Target, a flavodoxin family protein: MKIVAFNGSPRAEESGTHVMVDAFLEGAAQADAEVENVFLARKKIDHCLGCFQCWASPVGKCVLKDDMDDLISRYSAADIVVFATPLHNDNVSSHLKVFIDRLLPIGDPHFAVDEGGETVHPSRGGKIPKFVMISNCGFPEQSHFQVLRLLTKRMARNYKTEFIAEIYRSGGPWLTEPAAAEAVAAYREQVRAAGEEVVTAGRLSEETRERLEQPLIPSPDFLDFYRQEVNRYWDDLWAERG

Starting minibinder, 67 residues: MSEWLRKTLANIGGGMTEAERQATEFAAIVLSYALRLAKRHRLSPKNVEGIYDRVEAKLKEWLEALE

Folding the sequences together gives this model.
């Protein structure tokens, strides 16, 4: 089994996104998966031109010369693809979005109709990887991932596959904080076990997903204090910078 | 950071009830977020000390409420 993670954080291996991906891939490797970890911020990926020349070509190749040809080869060879991203403006990062947009060449330009009567592109056929989404955000609540939960449903439909795991962590800044090292180690162990489970069971169970998404902040009083301290930080900084 | 706060955060789980552990871990999370921003933007030492003082006061309040 081959798993390739595409990490869209602009901070690459210094990111909380990497903390999560590294733990997930460690667990997958312990279950005998072959794993790769790709940092998209270190790759040359130009924006899609919207020219559709890849669909006009018999071989389905983009006209742009950059790292995408190699990345598509890695994508197409994988059994599982991990999309990993911080939450930027409720959505995937710009680095991850540019990569996803540049996957157009693997699509089929023809129209078909799905079971609900909605227009869809058919499959070109061949191997289609299963998907995993890994994300974190600076906000304290798990509700901030609701746009990604909808995005993953649309991507699964459009790519003719399924998201076999979605791993979301609010309060992401603590993932890289030395003062929180024990709590981070416990969380990393849960994510490592999830990577192992995905390989051995073929998907993440609802029970494991729910355990991973337990709130970091168990009560409204804690939330109020958290917001007050963040606000105090900015008030103090602005007063200094006047 | 006060000696009390430093020792309390260093001993997460050591002889604590689950509720005490949760409160102490959350205090560490608040500190982690605020201090990371303070370092990035070079907040003054006086205002950094204020962060520690407020988190300590709040953690003491939470722990007292659990007794």
């Amino acid at each position: 089994m081959k798993i390739v993670a595409f990490n869209g954080s602009p901070r690459a291996e210094e990111s909380g996104t990497h903390v999560m991906v590294d733990a997930f891939l460690e667990g997958a490797a312990q279950a005998d998966a072959e794993v790769e970890n790709v940092f998209l911020a270190r790759k040359k990926i130009d924006h899609c031109l919207g020219c559709f020349q890849c669909w006009a070509s018999p071989v389905g190749k983009c006209v742009l010369k950059d790292d995408m040809d190699d990345l598509i080869s890695r994508y197409s060879a994988a059994d599982i693809v991990v999309f990993a991203t911080p939450l930027h403006n409720d959505n995937v990062s710009s680095h991850l979005k540019v990569f996803i947009d540049r996957l157009l060449p693997i699509g089929d330009p023809h129209f078909a109709v799905d079971e609900g009567g909605e227009t869809v592109h058919p499959s070109r056929g061949g191997k289609i990887p299963k998907f995993v989404m890994i994300s974190n955000c600076g906000f304290p609540e798990q509700s901030h991932f609701q746009v990604l939960r909808l995005l993953t449903k649309r991507m699964a439909r459009n790519y003719k596959t399924e998201f076999i795991a979605e791993i979301y962590r609010s309060g992401g800044p603590w993932l890289t904080e030395p003062a929180a090292a024990e709590a981070v180690a416990a969380y990393r162990e849960q994510v490592r076990a999830a990577g192992e489970e995905v390989v051995t069971a073929g998907r993440l169970s609802e029970e494991t997903r729910e355990r991973l998404e337990q709130p970091l902040i168990p009560s409204p009083d804690f939330l109020d204090f958290y917001r007050q301290e963040v606000n105090r930080y900015w008030d103090d900084l602005w007063a200094e910078r006047g | 950071m006060s000696e009390w706060l430093r020792k309390t955060l260093a001993n997460i789980g050591g002889g604590m009830t689950e509720a005490e552990r949760q409160a102490t871990e959350f205090a560490a999370i608040v500190l982690s977020y605020a201090l990371r921003l303070a370092k990035r933007h070079r907040l003054s030492p006086k205002n950094v000390e204020g962060i520690y003082d407020r988190v300590e006061a709040k953690l003491k309040e939470w722990l007292e409420a659990l007794e």

All structures and outcomes below were computed, and none was measured in an experiment.

## Mutant 1

Entry for F26E+K58Q. Predicted outcome: a large gain of affinity over the starting design. In the binder's second helix, Glu26 kept the phenylalanine's packing against target Ile217 and Phe222, left Tyr226 and hydrogen-bonded to Ser219, suggesting that this site suited a polar tip. In the third helix, Gln58 stayed against target Phe225 but gave up the lysine's salt bridge to Asp221.

Elsewhere, binder Arg21 paired with target Glu182, binder Ile29 met target Ala179 and Ala180, and binder Trp62 lost its hydrogen bond to target Asp221. Neither edit could be credited alone, and both were carried forward in the new incumbent.

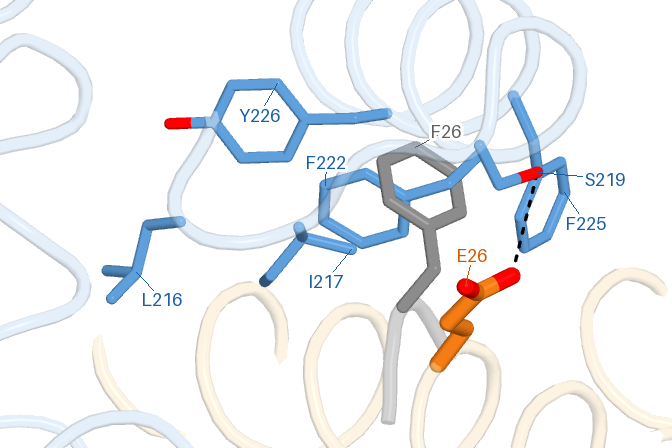
F26E, with the old side chain gray, the new one orange and target residues blue, including Ile217, Ser219, Phe222 and Tyr226. These views use one predicted model apiece and draw its polar contacts as dashes; a bond that most other predictions lack is treated as absent in the text.

## Mutant 2

Predicted affinity after A38W stood far below that of the incumbent. Ala38, in the binder's second helix, had only grazed target Tyr233, whereas tryptophan pressed against Tyr233 and Asp236. Binder Ile51 reached target Glu229, but binder Leu43 and Arg54 lost target Asp236, and binder Ser32 lost target Glu177. The bulky ring probably displaced its neighbours, and the edit was dropped.

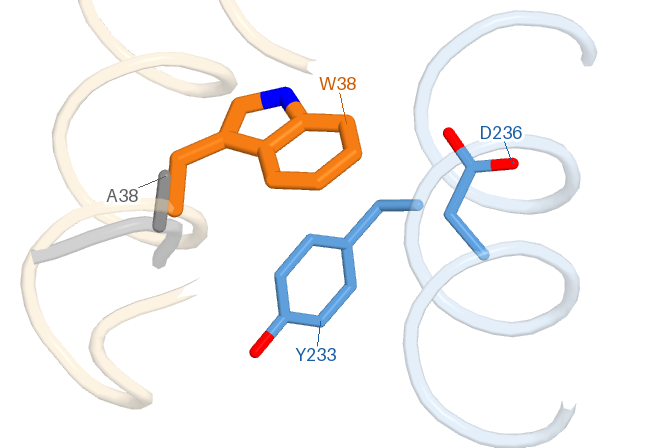
A38W beside target Tyr233 and Asp236.

## Mutant 3

Given R36K+L37F, the variant was expected to fall short of the incumbent in binding the target. Both second-helix positions kept their partners: Lys36 formed the salt bridge to target Glu177, and Phe37 retained the packing and backbone hydrogen bond with target Tyr233. However, binder Ser32 and Tyr33 lost contacts with target Glu177, so the helix may have sat less well against that loop. Neither edit was kept.

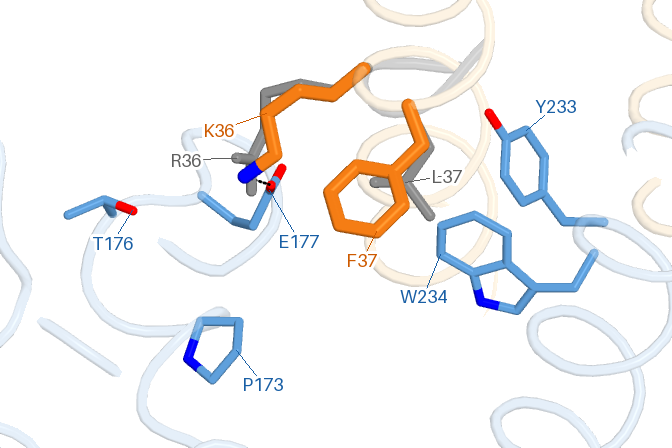
R36K+L37F with target Pro173, Glu177, Tyr233 and Trp234.

## Mutant 4

Carrying I29V+A38E, the binder was predicted to bind far worse than the incumbent. Binder Ile29 had lain against target Ala179, Ala180, Ile217 and Phe222; valine kept Phe222 and otherwise met Trp174, Leu216 and Tyr226. Binder Glu38 made a backbone hydrogen bond to target Tyr233, but binder His41 stopped packing on that ring and binder Arg54 again lost target Asp236. A larger, charged residue plausibly fitted poorly at position 38, though the valine may have contributed. Both edits were dropped.

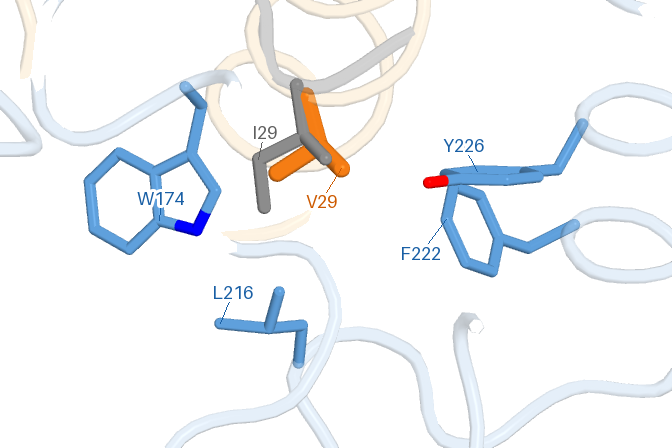
I29V with target Trp174, Leu216, Phe222 and Tyr226, the old binder laid onto the new pose.

## Mutant 5

The L43M variant showed computed binding about on par with the incumbent. From the loop between the binder's second and third helices, methionine covered target Tyr233, Asp236 and Leu237 just as leucine had. One medium-sized hydrophobic side chain apparently served as well as the other, and Leu43 stayed.

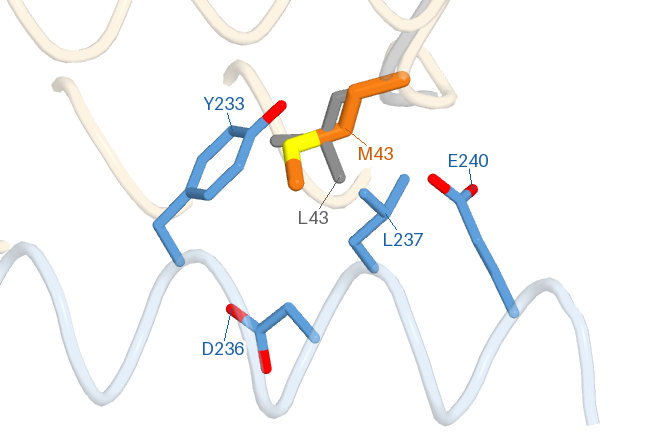
L43M among target Tyr233, Asp236, Leu237 and Glu240.

## Mutant 6

The E25V+E26Q mutant was predicted to bind the target more avidly than the incumbent. Binder Glu25 had sat near the like charge of target Glu182, whereas valine merely brushed target Ala179. Binder Gln26 still rested on target Ile217 and Phe222, without the hydrogen bond to Ser219. Removing negative charge near an acidic surface was a likely benefit, although the edits were not separated. This mutant became the incumbent.

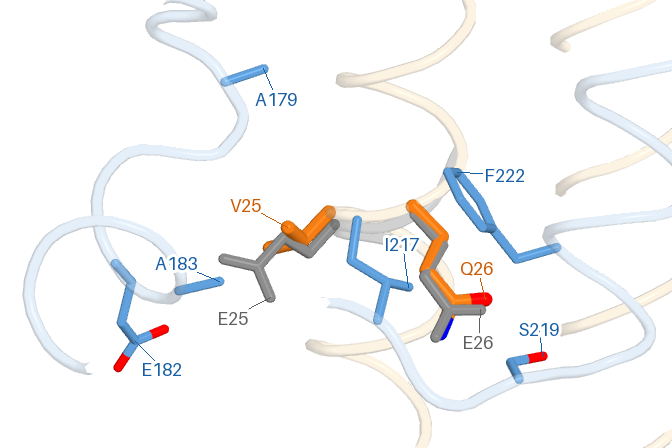
E25V+E26Q with target Ala179, Glu182, Ile217, Ser219 and Phe222.

## Mutant 7

Entry for I29L. Predicted outcome: loss of affinity relative to the incumbent. Binder Ile29 had contacted target Ala179, Ala180 and Phe222; leucine let go of Ala179 and added Trp174, Glu177 and Ile217. The wider reach did not explain the loss, though isoleucine's shape may simply have fitted better. Ile29 was retained.

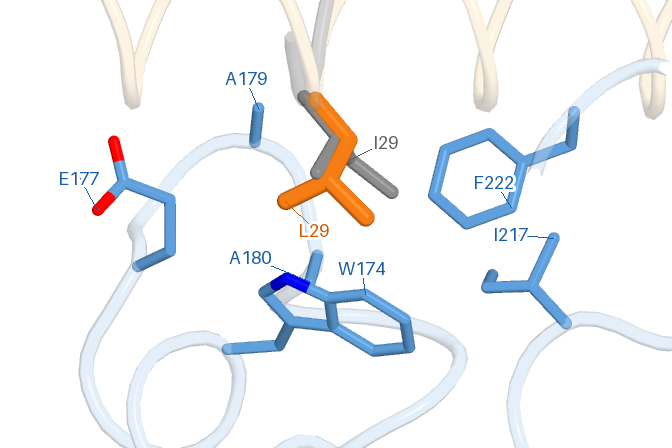
I29L among target Trp174, Glu177, Ala179, Ala180, Ile217 and Phe222.

## Mutant 8

Modelled affinity after L37V+R54G stood far below that of the incumbent. Binder Leu37 had leaned on target Tyr233, and Arg54, in the binder's third helix, had formed salt bridges to target Glu229 and Asp236. The mutant could not be placed reliably, so its contacts were unknown. Glycine could not supply those bridges, and both new residues generally favor helices less than those they replaced. The pair was discarded.

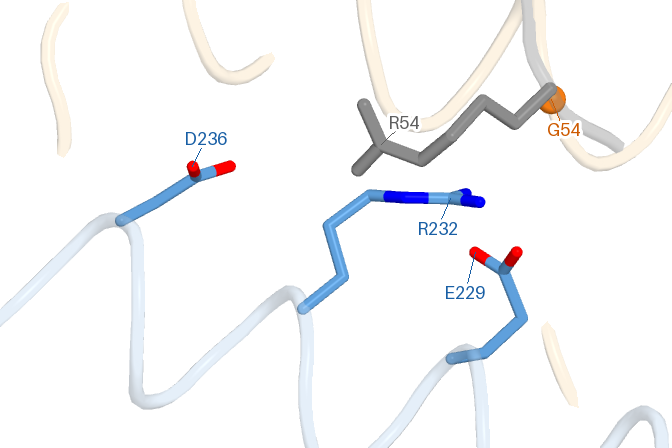
R54G with target Glu229, Arg232 and Asp236.

## Mutant 9

Given V30K+L37F, the variant was expected to fall far short of the incumbent in binding. Binder Val30 had nestled among target Phe222, Phe225, Tyr226 and Glu229, with binder Leu37 against target Tyr233. No dependable arrangement emerged for the mutant. Burying lysine in a largely aromatic patch was probably costly, but L37F had also appeared in an earlier loss and could have shared the blame. Neither was kept.

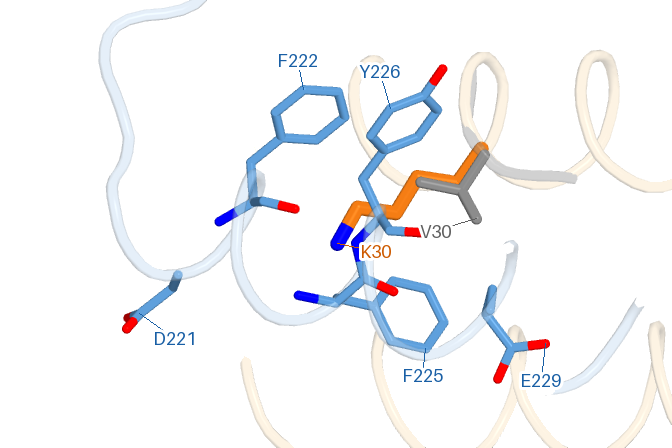
V30K with target Phe222, Phe225, Tyr226 and Glu229, the variant laid onto the earlier design's pose.

## Mutant 10

Carrying Q58K, the binder was predicted to bind much like the incumbent. The restored lysine lay against target Phe225 as glutamine had, without recovering its original salt bridge to target Asp221. This suggested that F26E had driven the gain in mutant 1, although the background had since changed. Binder Gln58 stayed.

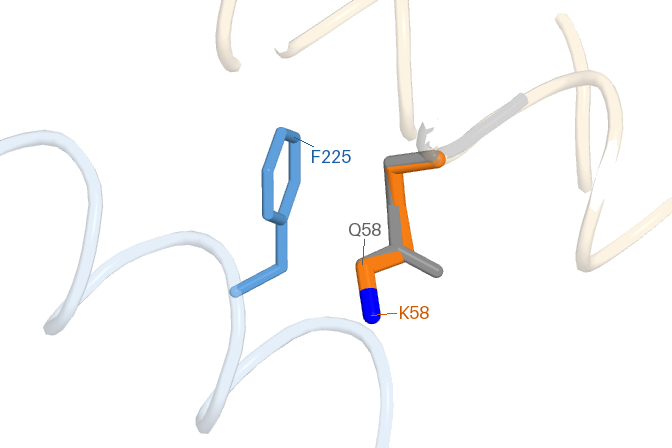
Q58K beside target Phe225.

## Mutant 11

The R21K+A38L variant showed far weaker computed binding than the incumbent. Binder Arg21 had formed a salt bridge with target Glu182, and binder Ala38 had sat just within reach of target Tyr233. The mutant's placement was too uncertain to read contacts from. Crowding at position 38 would agree with the tryptophan and glutamate results, but a cost from R21K could not be excluded. Both edits were dropped.

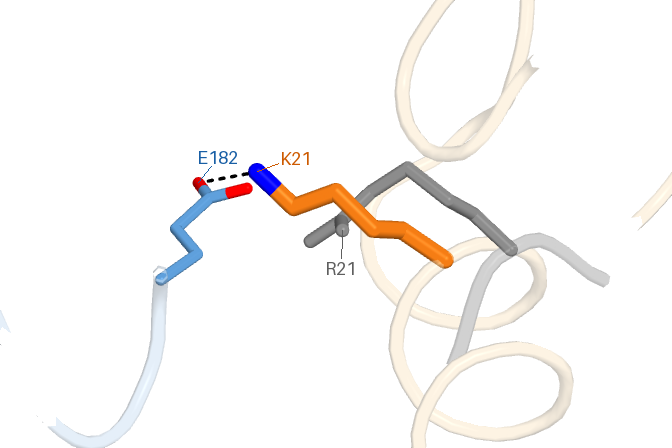
R21K beside target Glu182.

## Mutant 12

The Q22E+Q58K mutant was expected to bind the target about as avidly as the incumbent. Position 22, in the binder's second helix, made no lasting target contact as either glutamine or glutamate, and binder Lys58 again preserved the packing against target Phe225. The interface appeared indifferent to the pair, and the incumbent stood.

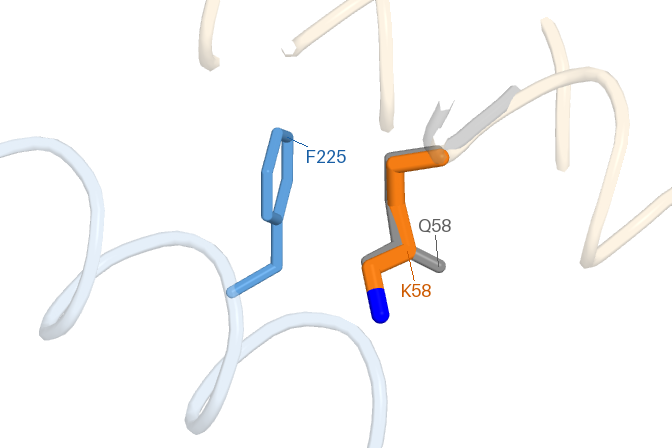
Q58K with target Phe225.

## Mutant 13

Entry for V25T+R54M. Predicted outcome: a large loss of affinity relative to the incumbent. Binder Thr25, like valine, only skimmed target Ala179. Binder Met54 still touched target Arg232 and removed the like-charge pairing there, but lost the packing on Glu229 and the salt bridges to Glu229 and Asp236. Those losses seemed the likelier cause, in keeping with mutant 8, though position 54 was never edited alone. Neither edit was kept.

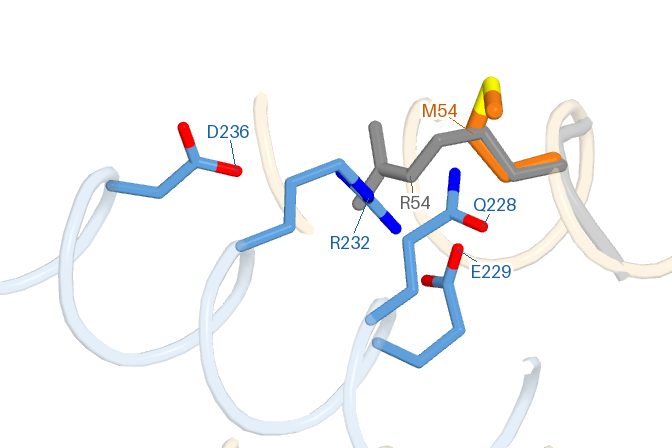
R54M with target Gln228, Glu229, Arg232 and Asp236.

## Mutant 14

Predicted affinity after S44K+N47F stood far below that of the incumbent. Ser44 in the binder's loop and Asn47 in its third helix had both hydrogen-bonded to target Glu240. Lys44 lay against that glutamate and kept only the backbone bond, while Phe47 retained just the packing on target Asp236. Short polar side chains apparently held the carboxylate in a way these replacements could not, and the pair was discarded.

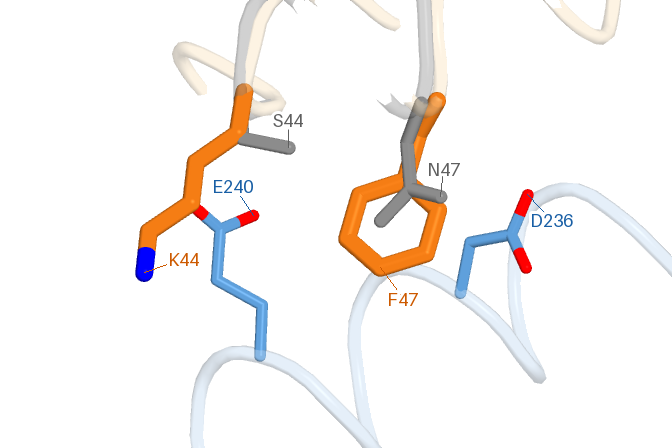
S44K+N47F with target Asp236 and Glu240.

## Mutant 15

Given A34L, the variant was expected to surpass the incumbent in binding the target. Ala34, in the binder's second helix, had scarcely reached target Tyr233, whereas leucine settled against Glu229, Val230 and Tyr233. Binder Tyr33 gave up its own contact with target Val230. The leucine probably filled spare room along the target helix with hydrophobic surface, and this mutant became the incumbent.

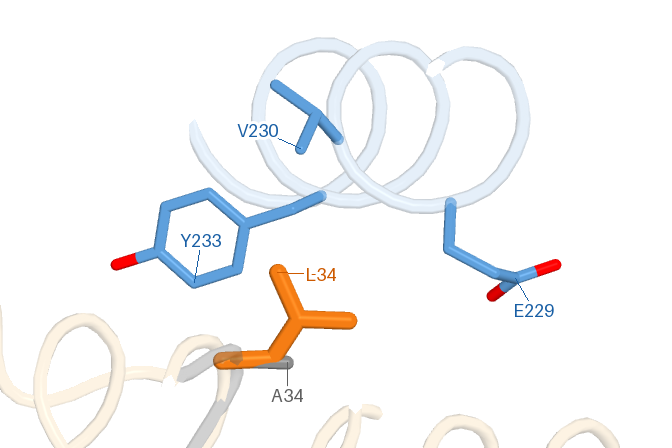
A34L with target Glu229, Val230 and Tyr233.

## Mutant 16

Carrying Q58F, the binder was modelled as binding worse than the incumbent. Phenylalanine met target Phe225 as glutamine had, but binder Trp62, a helical turn away, lost its packing on that residue. The new ring may have competed with the tryptophan where flexible glutamine or lysine had left it room. Gln58 was retained.

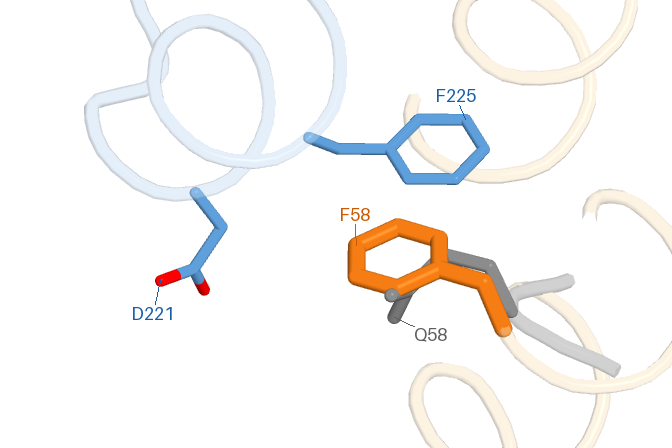
Q58F beside target Asp221 and Phe225.

## Mutant 17

The V55W variant showed far weaker predicted binding than the incumbent. Val55, in the binder's third helix, had rested on target Phe225, and tryptophan extended to Phe222 as well. Meanwhile, binder Ile29 lost target Ala179 and binder Trp62 lost target Asp221. The added bulk likely disturbed the seating of both helices, and the edit was dropped.

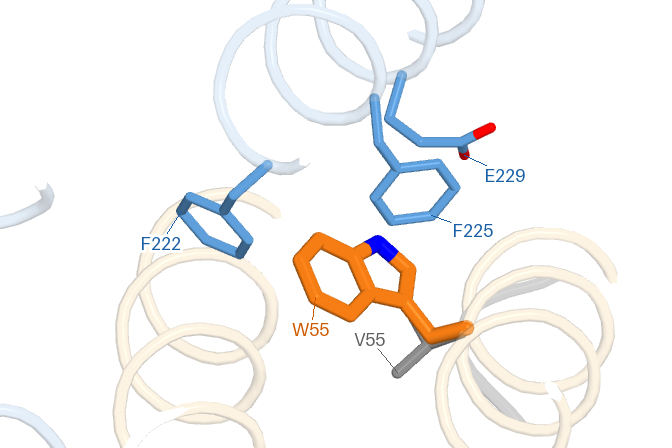
V55W with target Phe222, Phe225 and Glu229.

## Final design

The best design was mutant 15, which differed from the start by E25V+F26Q+A34L+K58Q. It was predicted to bind far better than the starting design, and its interface was modelled with confidence.

Final sequence: MSEWLRKTLANIGGGMTEAERQATVQAAIVLSYLLRLAKRHRLSPKNVEGIYDRVEAQLKEWLEALE

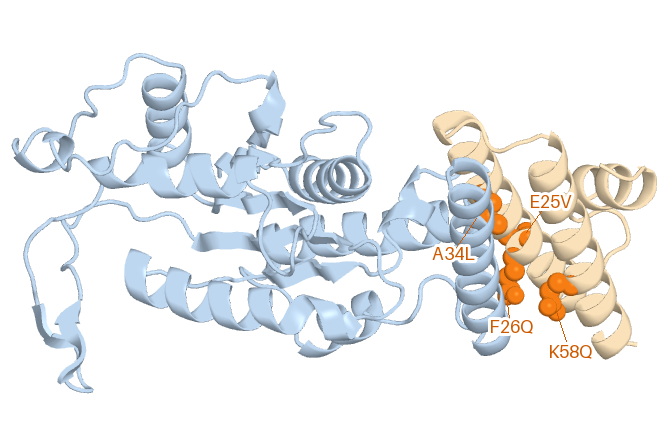
The whole final complex, with the target pale blue, the binder pale orange and the side chains that differ from the start as orange spheres.

The predictions favored a centre of medium-sized hydrophobic side chains. Binder Ile29, Val30 and Val55 covered the patch around target Phe222, Phe225 and Tyr226, flanked by binder Tyr33 and Trp62. Binder Leu34, Leu37 and either leucine or methionine at 43 gathered around target Tyr233, to which binder His41 hydrogen-bonded. Leucine at 34 was the only gain isolated by a single edit.

Around that centre, the favored designs met the target's acidic residues with arginines and short polar groups. Binder Arg21 paired with target Glu182, Arg36 with target Glu177, and Arg54 with target Glu229 and Asp236, while binder Ser44 and Asn47 held target Glu240. Neutral residues at binder positions 25 and 26 were preferred to a pair of glutamates. All of these preferences were inferred from paired edits. Binder position 58 accepted glutamine or lysine.

The predictions disfavored enlarging binder Ala38, placing aromatic bulk at 55 or 58, and even exchanging Ile29 for leucine. Mutants that put charge at 30, replaced Leu37, or altered the polar residues at 44, 47 and 54 also fared poorly. Extra contacts alone were no guide to predicted affinity: added bulk appeared to help only where the interface had room for it.